Substitutions in a Three-Helix Minibinder Against the Cell Division Protein ZapA

The target is the cell division protein ZapA from a Gammaproteobacteria bacterium.

Target sequence: MTDDGNTVLLTILNKSYRVNCPPEERSALLESARYLDERMYRIQRRGPSLDREHIAVMVALNIANELLKKPSGDGGESPLDEARLVELENKLDRVLADEAPPQD

Starting binder, 78 residues: DFIIDIIIAIIAAALKSKDPSPLFVIAAIILAKALKEYIRKEIEKKGSKVARRVFSKLSRAEEKLKKKYKKVKKKKSS

Computed backbone of the complex, before any changes:
């Protein structure tokens, strides 16, 4: 099991997170992290006293809006097919299992 | 595509973090709700069984985040 080739460090709110990512998706994921960081930086410039957490909420709202607009045929992305949904399900299973024991 | 992966990463970070700020947990809840709505639209279009399972698991993640929010908010006020 090799983790060194399939791990990406994301910086979110100046904290680093390790995320499992296939090498072919690495570039897209890094680009997304840059996008988040840029939006956070822009908000921080407008209010330097803003907490990192407030900035995170504002960015999260921007991401949510962007996601919900995608099904309008905004180009480039097909509707989720079954293979991608299975991958998403697997990621969610890991998230739910890695948190405190869900069996309790 | 990659937006969804980022959303999952943020949800995971909020759930796995030892002491996340309440606002960060709220951000994760917002993203979980948005992803649920996105998946809901796909269910209406295609009726995929896998999509229904994903929606259900997102609902479970949202509930865990809501519980965590109450926990971290309580810590801050005590």
């Amino acid at each position: 099991m090799t983790d060194d080739g399939n791990t990406v460090l994301l910086t979110i709110l100046n904290k680093s997170y390790r995320v499992n990512c296939p090498p072919e998706e690495r570039s897209a994921l890094l680009e997304s992290a840059r996008y988040l960081d840029e939006r956070m930086y822009r908000i921080q410039r407008r209010g330097p006293s803003l907490d990192r957490e407030h900035i995170a909420v504002m960015v999260a709202l921007n991401i949510a809006n962007e996601l919900l607009k995608k099904p309008s045929g905004d180009g480039g992305e097909s509707p989720l097919d079954e293979a991608r949904l299975v991958e998403l399900e697997n990621k969610l299973d890991r998230v739910l299992a890695d948190e405190a024991p869900p069996q309790d | 595509d990659f937006i969804i992966d980022i959303i999952i990463a943020i949800i995971a970070a909020a759930l796995k973090s030892k002491d996340p700020s309440p606002l960060f947990v709220i951000a994760a809840i917002i993203l979980a709700k948005a992803l649920k709505e996105y998946i809901r639209k796909e269910i209406e279009k295609k009726g995929s069984k896998v999509a229904r399972r994903v929606f259900s698991k997102l609902s479970r993640a949202e509930e865990k985040l809501k519980k965590k929010y109450k926990k971290v908010k309580k810590k801050k006020s005590s």

Every structure and every outcome below was computed by a structure prediction model, and none has been tested by experiment.

Round 1. Relative to the starting design, which served as the first working design, the pair A27V and I39W probably bound about the same. Ala27, in the binder's helix 2, had rested on the target's Val57; as valine it reached the target's Ala56 and Ala60 instead. Ile39, in the same helix, had only come near the target's Leu80, Leu85 and Leu88, whereas tryptophan lay firmly against the last two. The added hydrophobic bulk may have been offset by small losses nearby, where binder Ser21 let go of the target's Glu53. Neither substitution was kept.

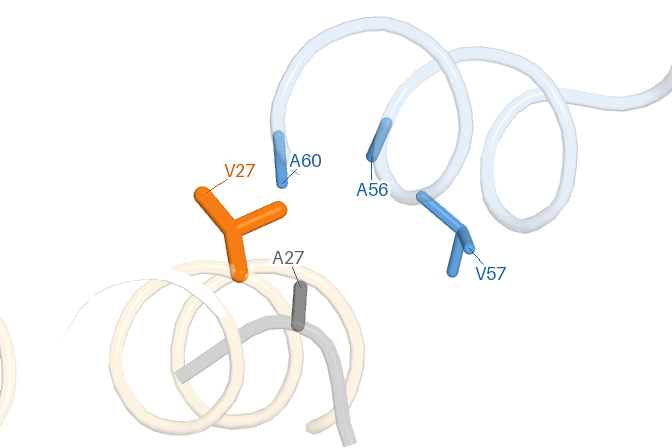
Close-up of A27V, with the old side chain in gray, the new one in orange and the target's Ala56, Val57 and Ala60 in blue. The close-ups each come from a single predicted structure, whose polar contacts are dashed; the text follows the consensus of the predictions, so the two can differ.

Round 2. Swapping in Y38I, V54R and K57G was predicted to leave the binder a far weaker binder of the target. In the working design, Tyr38 of helix 2 covered the target's Leu67 and Leu80. In helix 3, Val54 sat against Leu88 and Glu89, and Lys57 formed salt bridges with Glu89 and Asp93. The variant had no reliable placement at any of the three positions, so its new contacts cannot be read. Glycine has no charge to offer those two acids, which may be part of the reason, but the three changes came together and the loss cannot be assigned to one. The working design stayed as it was.

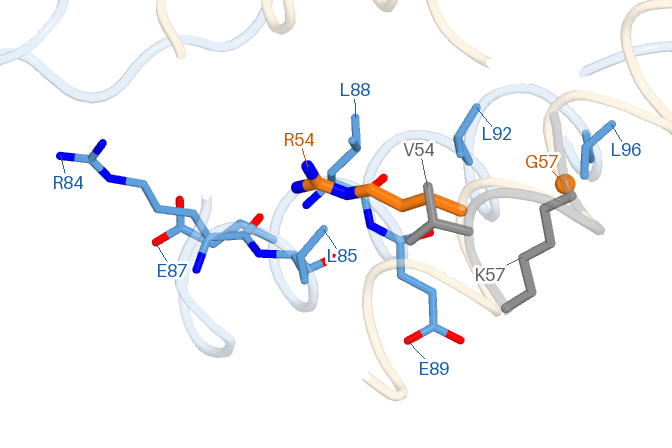
Close-up of K57G and V54R, the variant laid onto the earlier design's pose, with the target's Arg84, Leu85, Glu87, Leu88, Glu89, Leu92 and Leu96.

Round 3. The R53K variant showed unchanged binding, as far as the prediction could tell. Arg53, in helix 3, had both touched the target's Glu89 and paired with it in a salt bridge. Lysine still lay against Glu89, but the salt bridge was no longer seen. Elsewhere, binder Lys46 gained a hydrogen bond to the target's Ser78. The remaining contact with Glu89 was probably enough at this position. Arg53 was retained.

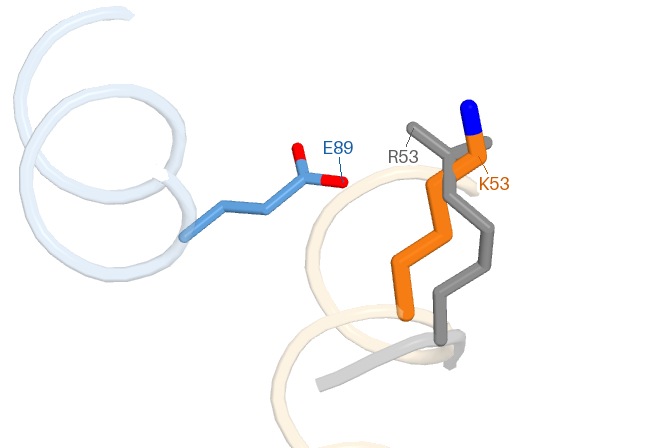
Close-up of R53K beside the target's Glu89.

Round 4. Regarding the target, the variant with F2Y and Y38F was predicted to be as good a binder as the working design. Residue 2, in the loop before helix 1, shifted from the target's Ser32 to its Tyr35. At position 38, phenylalanine held the same two leucines, Leu67 and Leu80, that tyrosine had. Both changes kept an aromatic ring, which probably explains why so little moved. Neither was carried forward.

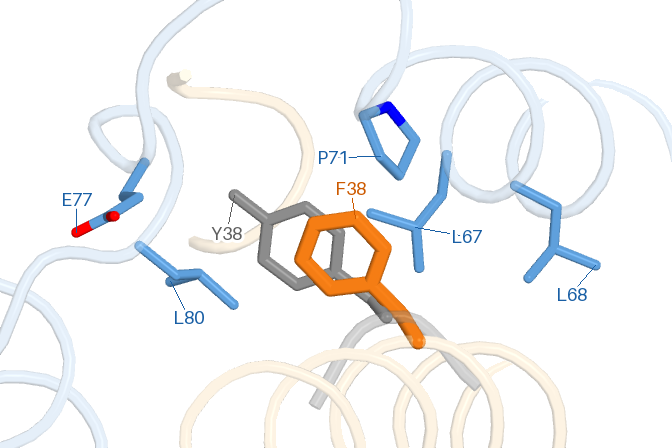
Close-up of Y38F with the target's Leu67, Leu68, Pro71, Glu77 and Leu80.

Round 5. Relative to the working design, the combination of I11V, K45Y and R53Q probably bound about the same. Ile11, in helix 1, had hardly met the target's Val95, and valine did not meet it steadily at all. Lys45, in helix 2, had no steady partner; tyrosine found the target's Gly73. Gln53 kept its contact with Glu89 but, being uncharged, could not form the salt bridge. Binder residues Ile8 and Val54 both lost the target's Leu88. The salt bridge at position 53 probably contributed little, in keeping with the lysine result. The working design was unchanged.

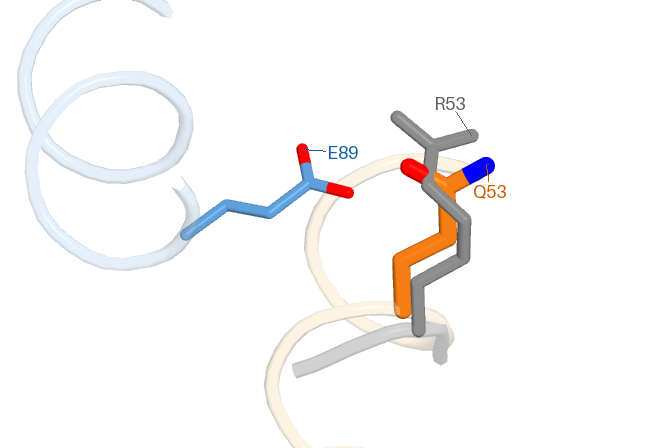
Close-up of R53Q beside the target's Glu89.

Round 6. Swapping in D1T, S21D and R60L was predicted to leave an equally good binder of the target. Asp1 had formed a salt bridge with the target's Arg84, and threonine replaced it with a hydrogen bond. Ser21, in the loop between helices 1 and 2, had touched the target's Glu53; aspartate turned to Lys15, Tyr17 and Arg52, with salt bridges to the two basic residues. In helix 3, Leu60 kept arginine's contact with Leu96. The new charge pairs may have been balanced by losses in helix 2, where binder Leu23 and Ala27 both left the target's Val57. None of the three was adopted.

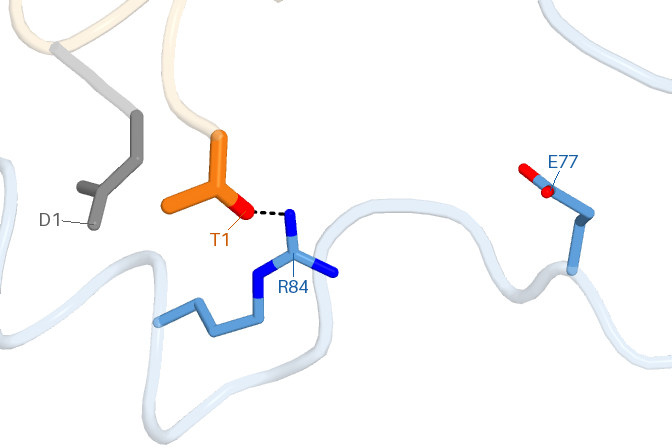
Close-up of D1T with the target's Glu77 and Arg84.

Round 7. The V54I variant showed unchanged binding in the prediction. In helix 3, Val54 had touched the target's Leu88 and Glu89. The larger isoleucine kept both and added Leu85 and Leu92. Next to it, binder Val50 gained Glu89 while Ala51 lost Leu85. Valine probably already filled most of the useful space, so the extra carbon brought contacts without a visible benefit. Val54 stayed.

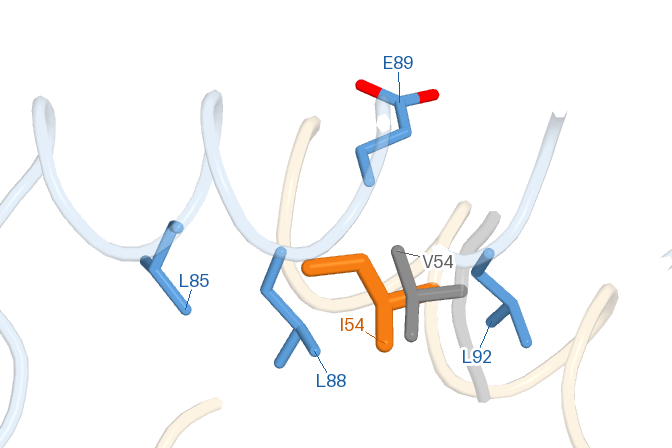
Close-up of V54I with the target's Leu85, Leu88, Glu89 and Leu92.

Round 8. Regarding the target, the variant with A13I and L23A was predicted to be a better binder than the working design. Ala13, in helix 1, had touched only the target's Tyr17; isoleucine reached Leu10, Tyr17 and Val19. Leu23, in helix 2, had covered Glu53, His54 and Val57, and alanine kept only Glu53. The larger hydrophobic side chain at position 13 is a likely source of the predicted gain, though the pair was never separated. Both substitutions were carried forward.

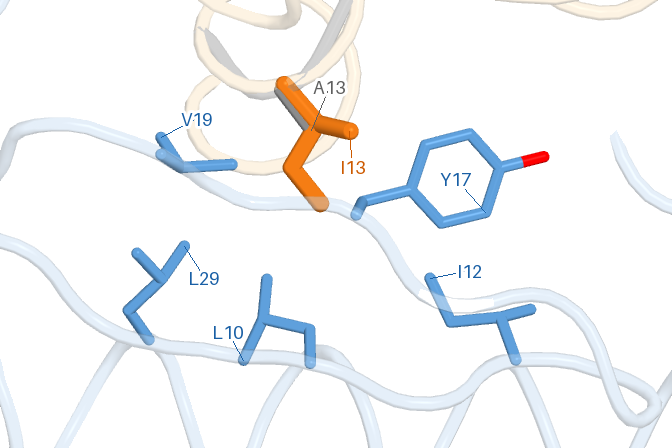
Close-up of A13I, the old binder laid onto the new pose, with the target's Leu10, Ile12, Tyr17, Val19 and Leu29.

Round 9. Relative to the new working design, D19S with K41R probably bound about the same. Asp19, in the loop after helix 1, had only brushed the target's Lys15, and serine had no steady contact. Lys41, in helix 2, had none either, but arginine's side chain made a hydrogen bond to the backbone of the target's Leu68. A single polar contact at the edge probably adds little. Neither substitution was kept.

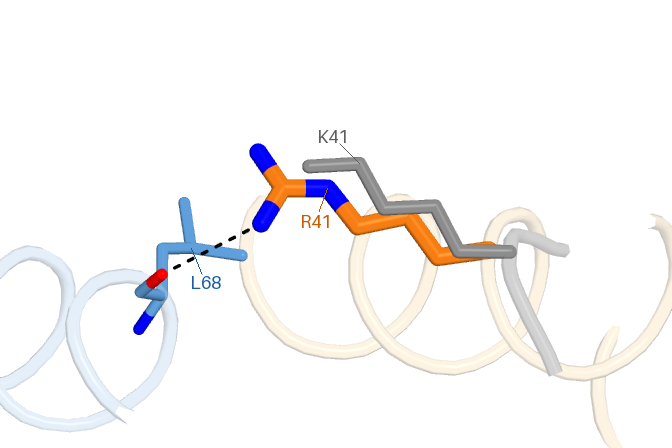
Close-up of K41R beside the target's Leu68.

Round 10. Swapping in L31A and K76H was predicted to leave an equally good binder of the target. Leu31, in helix 2, had lain on the target's Ala60, Ile63 and Ala64, and alanine lost all three. Lys76, in the tail, had barely met Glu53, and histidine did not meet it steadily. Binder Phe24 picked up the target's Ile12, while Val50 lost Glu82. The contacts do not explain why losing so much hydrophobic surface at position 31 cost nothing visible. Leu31 and Lys76 remained.

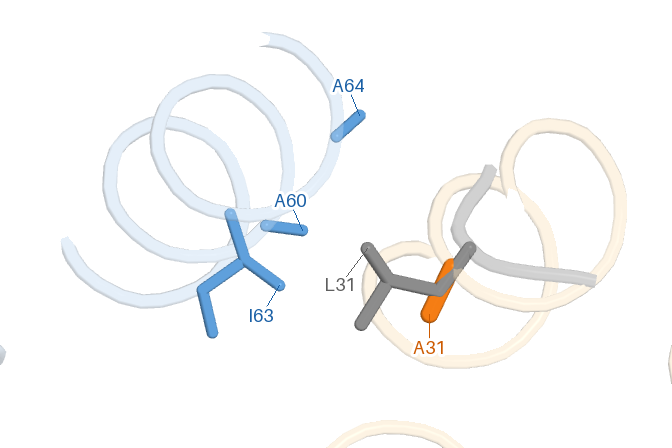
Close-up of L31A with the target's Ala60, Ile63 and Ala64.

Round 11. The variant with I4P, F24L and K67R showed better binding, again as a prediction. At the start of helix 1, Ile4 had touched the target's Leu80 and Leu88; proline kept Leu88 and exchanged Leu80 for Leu67. In helix 2, residue 24 moved from the target's Leu36 to its Tyr17 on becoming leucine. Residue 67, in helix 3, met the target neither before nor after. Binder Ser21 also gained a hydrogen bond to Tyr17, while Ile7 lost Ile63 and Leu67. These mixed gains and losses do not reveal which change mattered. All three were carried forward.

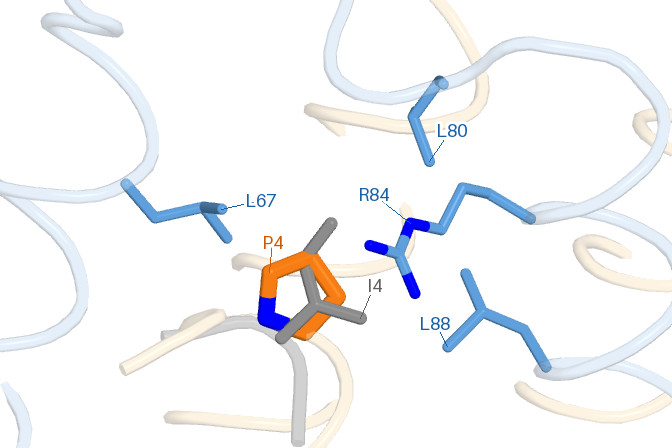
Close-up of I4P with the target's Leu67, Leu80, Arg84 and Leu88.

Round 12. Regarding the target, the variant with I13A, K33A and V72I was predicted to be a worse binder than the working design. Ile13 had held the target's Leu10, Tyr17 and Val19; alanine only came near Leu10 and Val19. Residues 33 and 72 had no steady contact with the target in either version. The smaller side chain at position 13 is therefore the likeliest cause, although the three changes were not tested apart. Ile13 was retained, along with the rest of the working design.

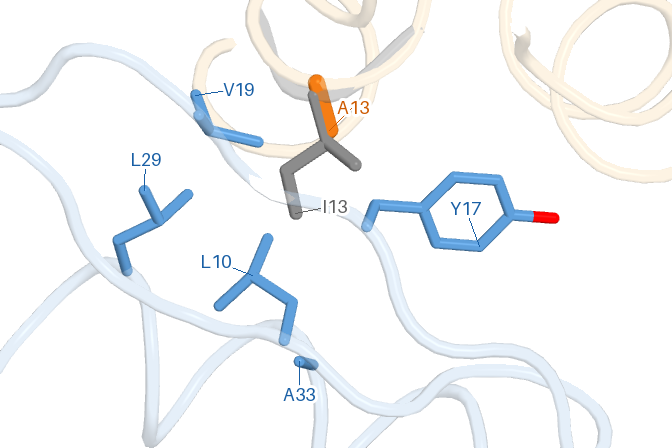
Close-up of I13A with the target's Leu10, Tyr17, Val19, Leu29 and Ala33.

Round 13. Relative to the working design, the A9G variant was predicted to be a better binder of the target. Residue 9, in helix 1, lay close to the target's Leu29 and Ser32 without firm contact, and this was equally true of glycine. The differences appeared around it: the backbone of binder Ile6 gained a hydrogen bond to Ser32, and Ile13 gained Leu29 and Ala33 while losing Val19. Glycine's smaller size may have let the helix settle more favorably here. This substitution stood alone, so the predicted gain belongs to it, and it was carried forward.

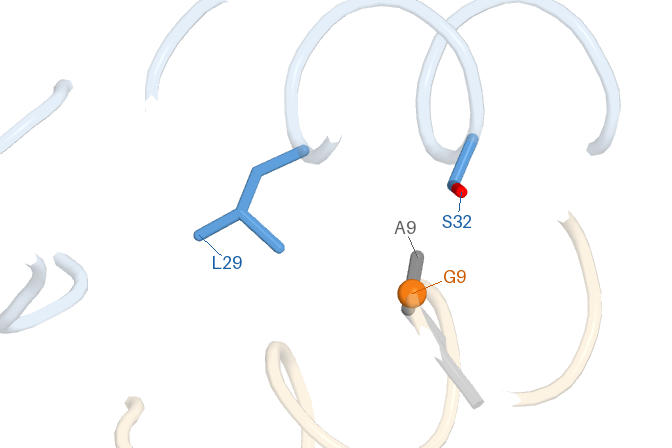
Close-up of A9G with the target's Leu29 and Ser32.

Round 14. Swapping in F2R, P22L and Y38F was predicted to leave an equally good binder of the target. Phe2 had rested on the target's Arg84, and arginine instead formed a salt bridge with Glu31. At the start of helix 2, Leu22 made firm contact with Glu53, which proline had only approached. Phe38 again kept Leu67 and Leu80. The new charge pair may have been offset by the loss of two hydrogen bonds, from binder Glu42 to Ser78 and from binder Tyr69 to Glu53. The working design did not change.

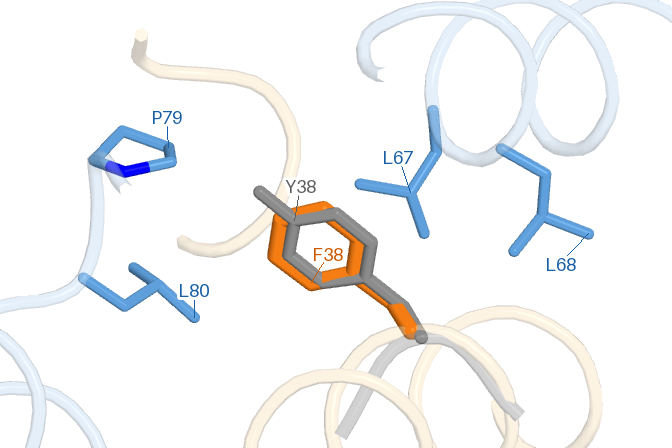
Close-up of Y38F with the target's Leu67, Leu68, Pro79 and Leu80.

Round 15. The variant with V50A and K64L showed unchanged binding by prediction. In helix 3, Val50 had touched the target's Leu85 and Val86, and the smaller alanine kept only Leu85. Further along, Lys64 had rested on Leu96, which leucine scarcely reached. Binder Ser17 gained the target's Tyr17, while Ile13 lost Leu29. The surviving contact with Leu85 may have been sufficient at position 50. Val50 and Lys64 stayed.

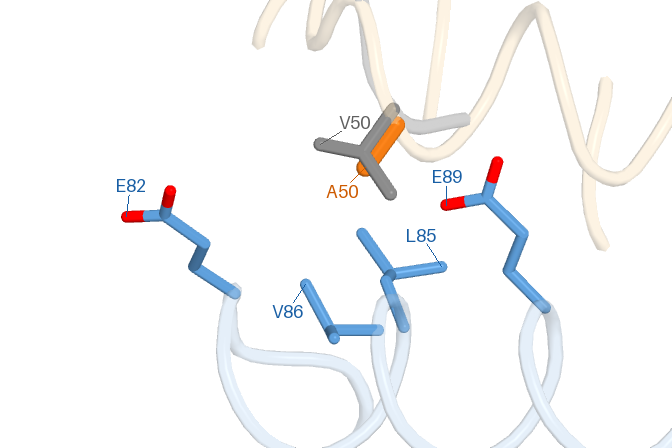
Close-up of V50A with the target's Glu82, Leu85, Val86 and Glu89.

Round 16. Regarding the target, the variant with D1H and V54I was predicted to be as good a binder as the working design. Asp1 had by now only come near the target's Glu31, and histidine had no steady contact. Ile54 kept Glu89 and added Leu85. Losses lay elsewhere: binder Ile13 left Leu29, Ile26 left Glu53 and Arg60 left Leu96. As before, the extra bulk at position 54 probably had little left to gain. Neither substitution was adopted.

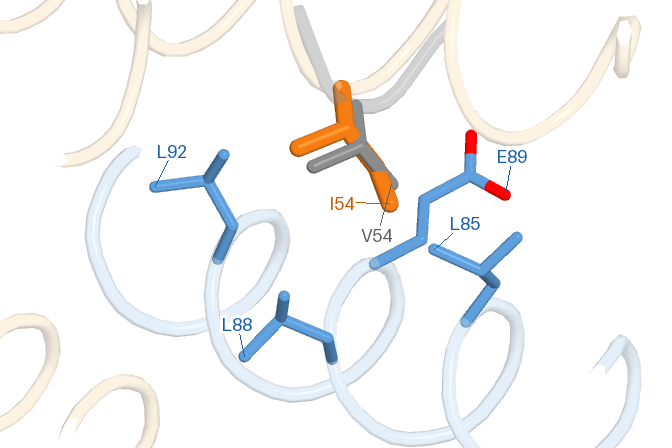
Close-up of V54I with the target's Leu85, Leu88, Glu89 and Leu92.

The best design overall was the one standing after round 13, which carries I4P, A9G, A13I, L23A, F24L and K67R: DFIPDIIIGIIAIALKSKDPSPALVIAAIILAKALKEYIRKEIEKKGSKVARRVFSKLSRAEEKLKRKYKKVKKKKSS

It was predicted to bind far better than the starting design, and its modelled interface was confident.

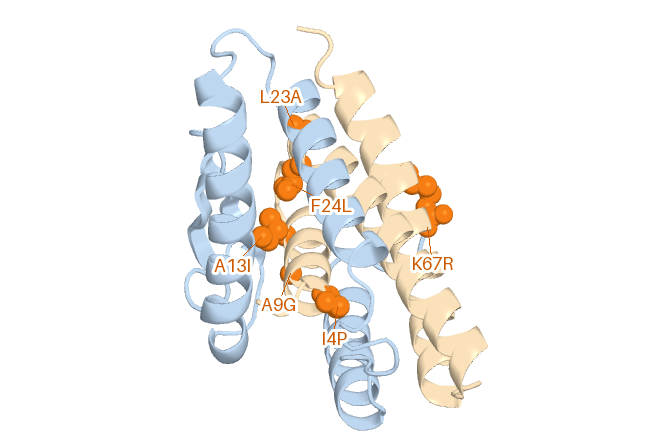
The whole final complex, with the target in pale blue, the binder in pale orange and the side chains that differ from the start as orange spheres.

The predictions favor a binder that presents a hydrophobic face to this target, with charge at selected points. Position 13 has the most consistent support. Isoleucine there faces the target's Leu10, Leu29 and Ala33 in the final design; its arrival accompanied a predicted gain and its removal a predicted loss, though other changes were present both times. Position 9 favors glycine, the one predicted improvement seen in isolation. Proline at 4, leucine at 24 and alanine at 23 belong to favorable combinations, but their separate worth is unknown.

Along helix 3, position 54 suits a medium-sized hydrophobic residue, and valine and isoleucine were predicted to serve equally well beside Leu88 and Glu89. Lys57 pairs with Glu89 and Asp93 and is sensibly kept, although its replacement was tried only within the trio that was predicted to fare far worse. Position 53 tolerated arginine, lysine and glutamine, so its salt bridge looks dispensable. In helix 2, position 38 accepted either tyrosine or phenylalanine against Leu67 and Leu80.

The predictions advise against shrinking residue 13 to alanine, and against combining isoleucine at 38, arginine at 54 and glycine at 57. They also caution against counting contacts as gains in themselves: new ones at positions 21, 39, 41 and 54 brought no visible benefit, and alanine at 31 gave up several without visible cost. Most of these changes were tested in company, so opposing effects may be hidden.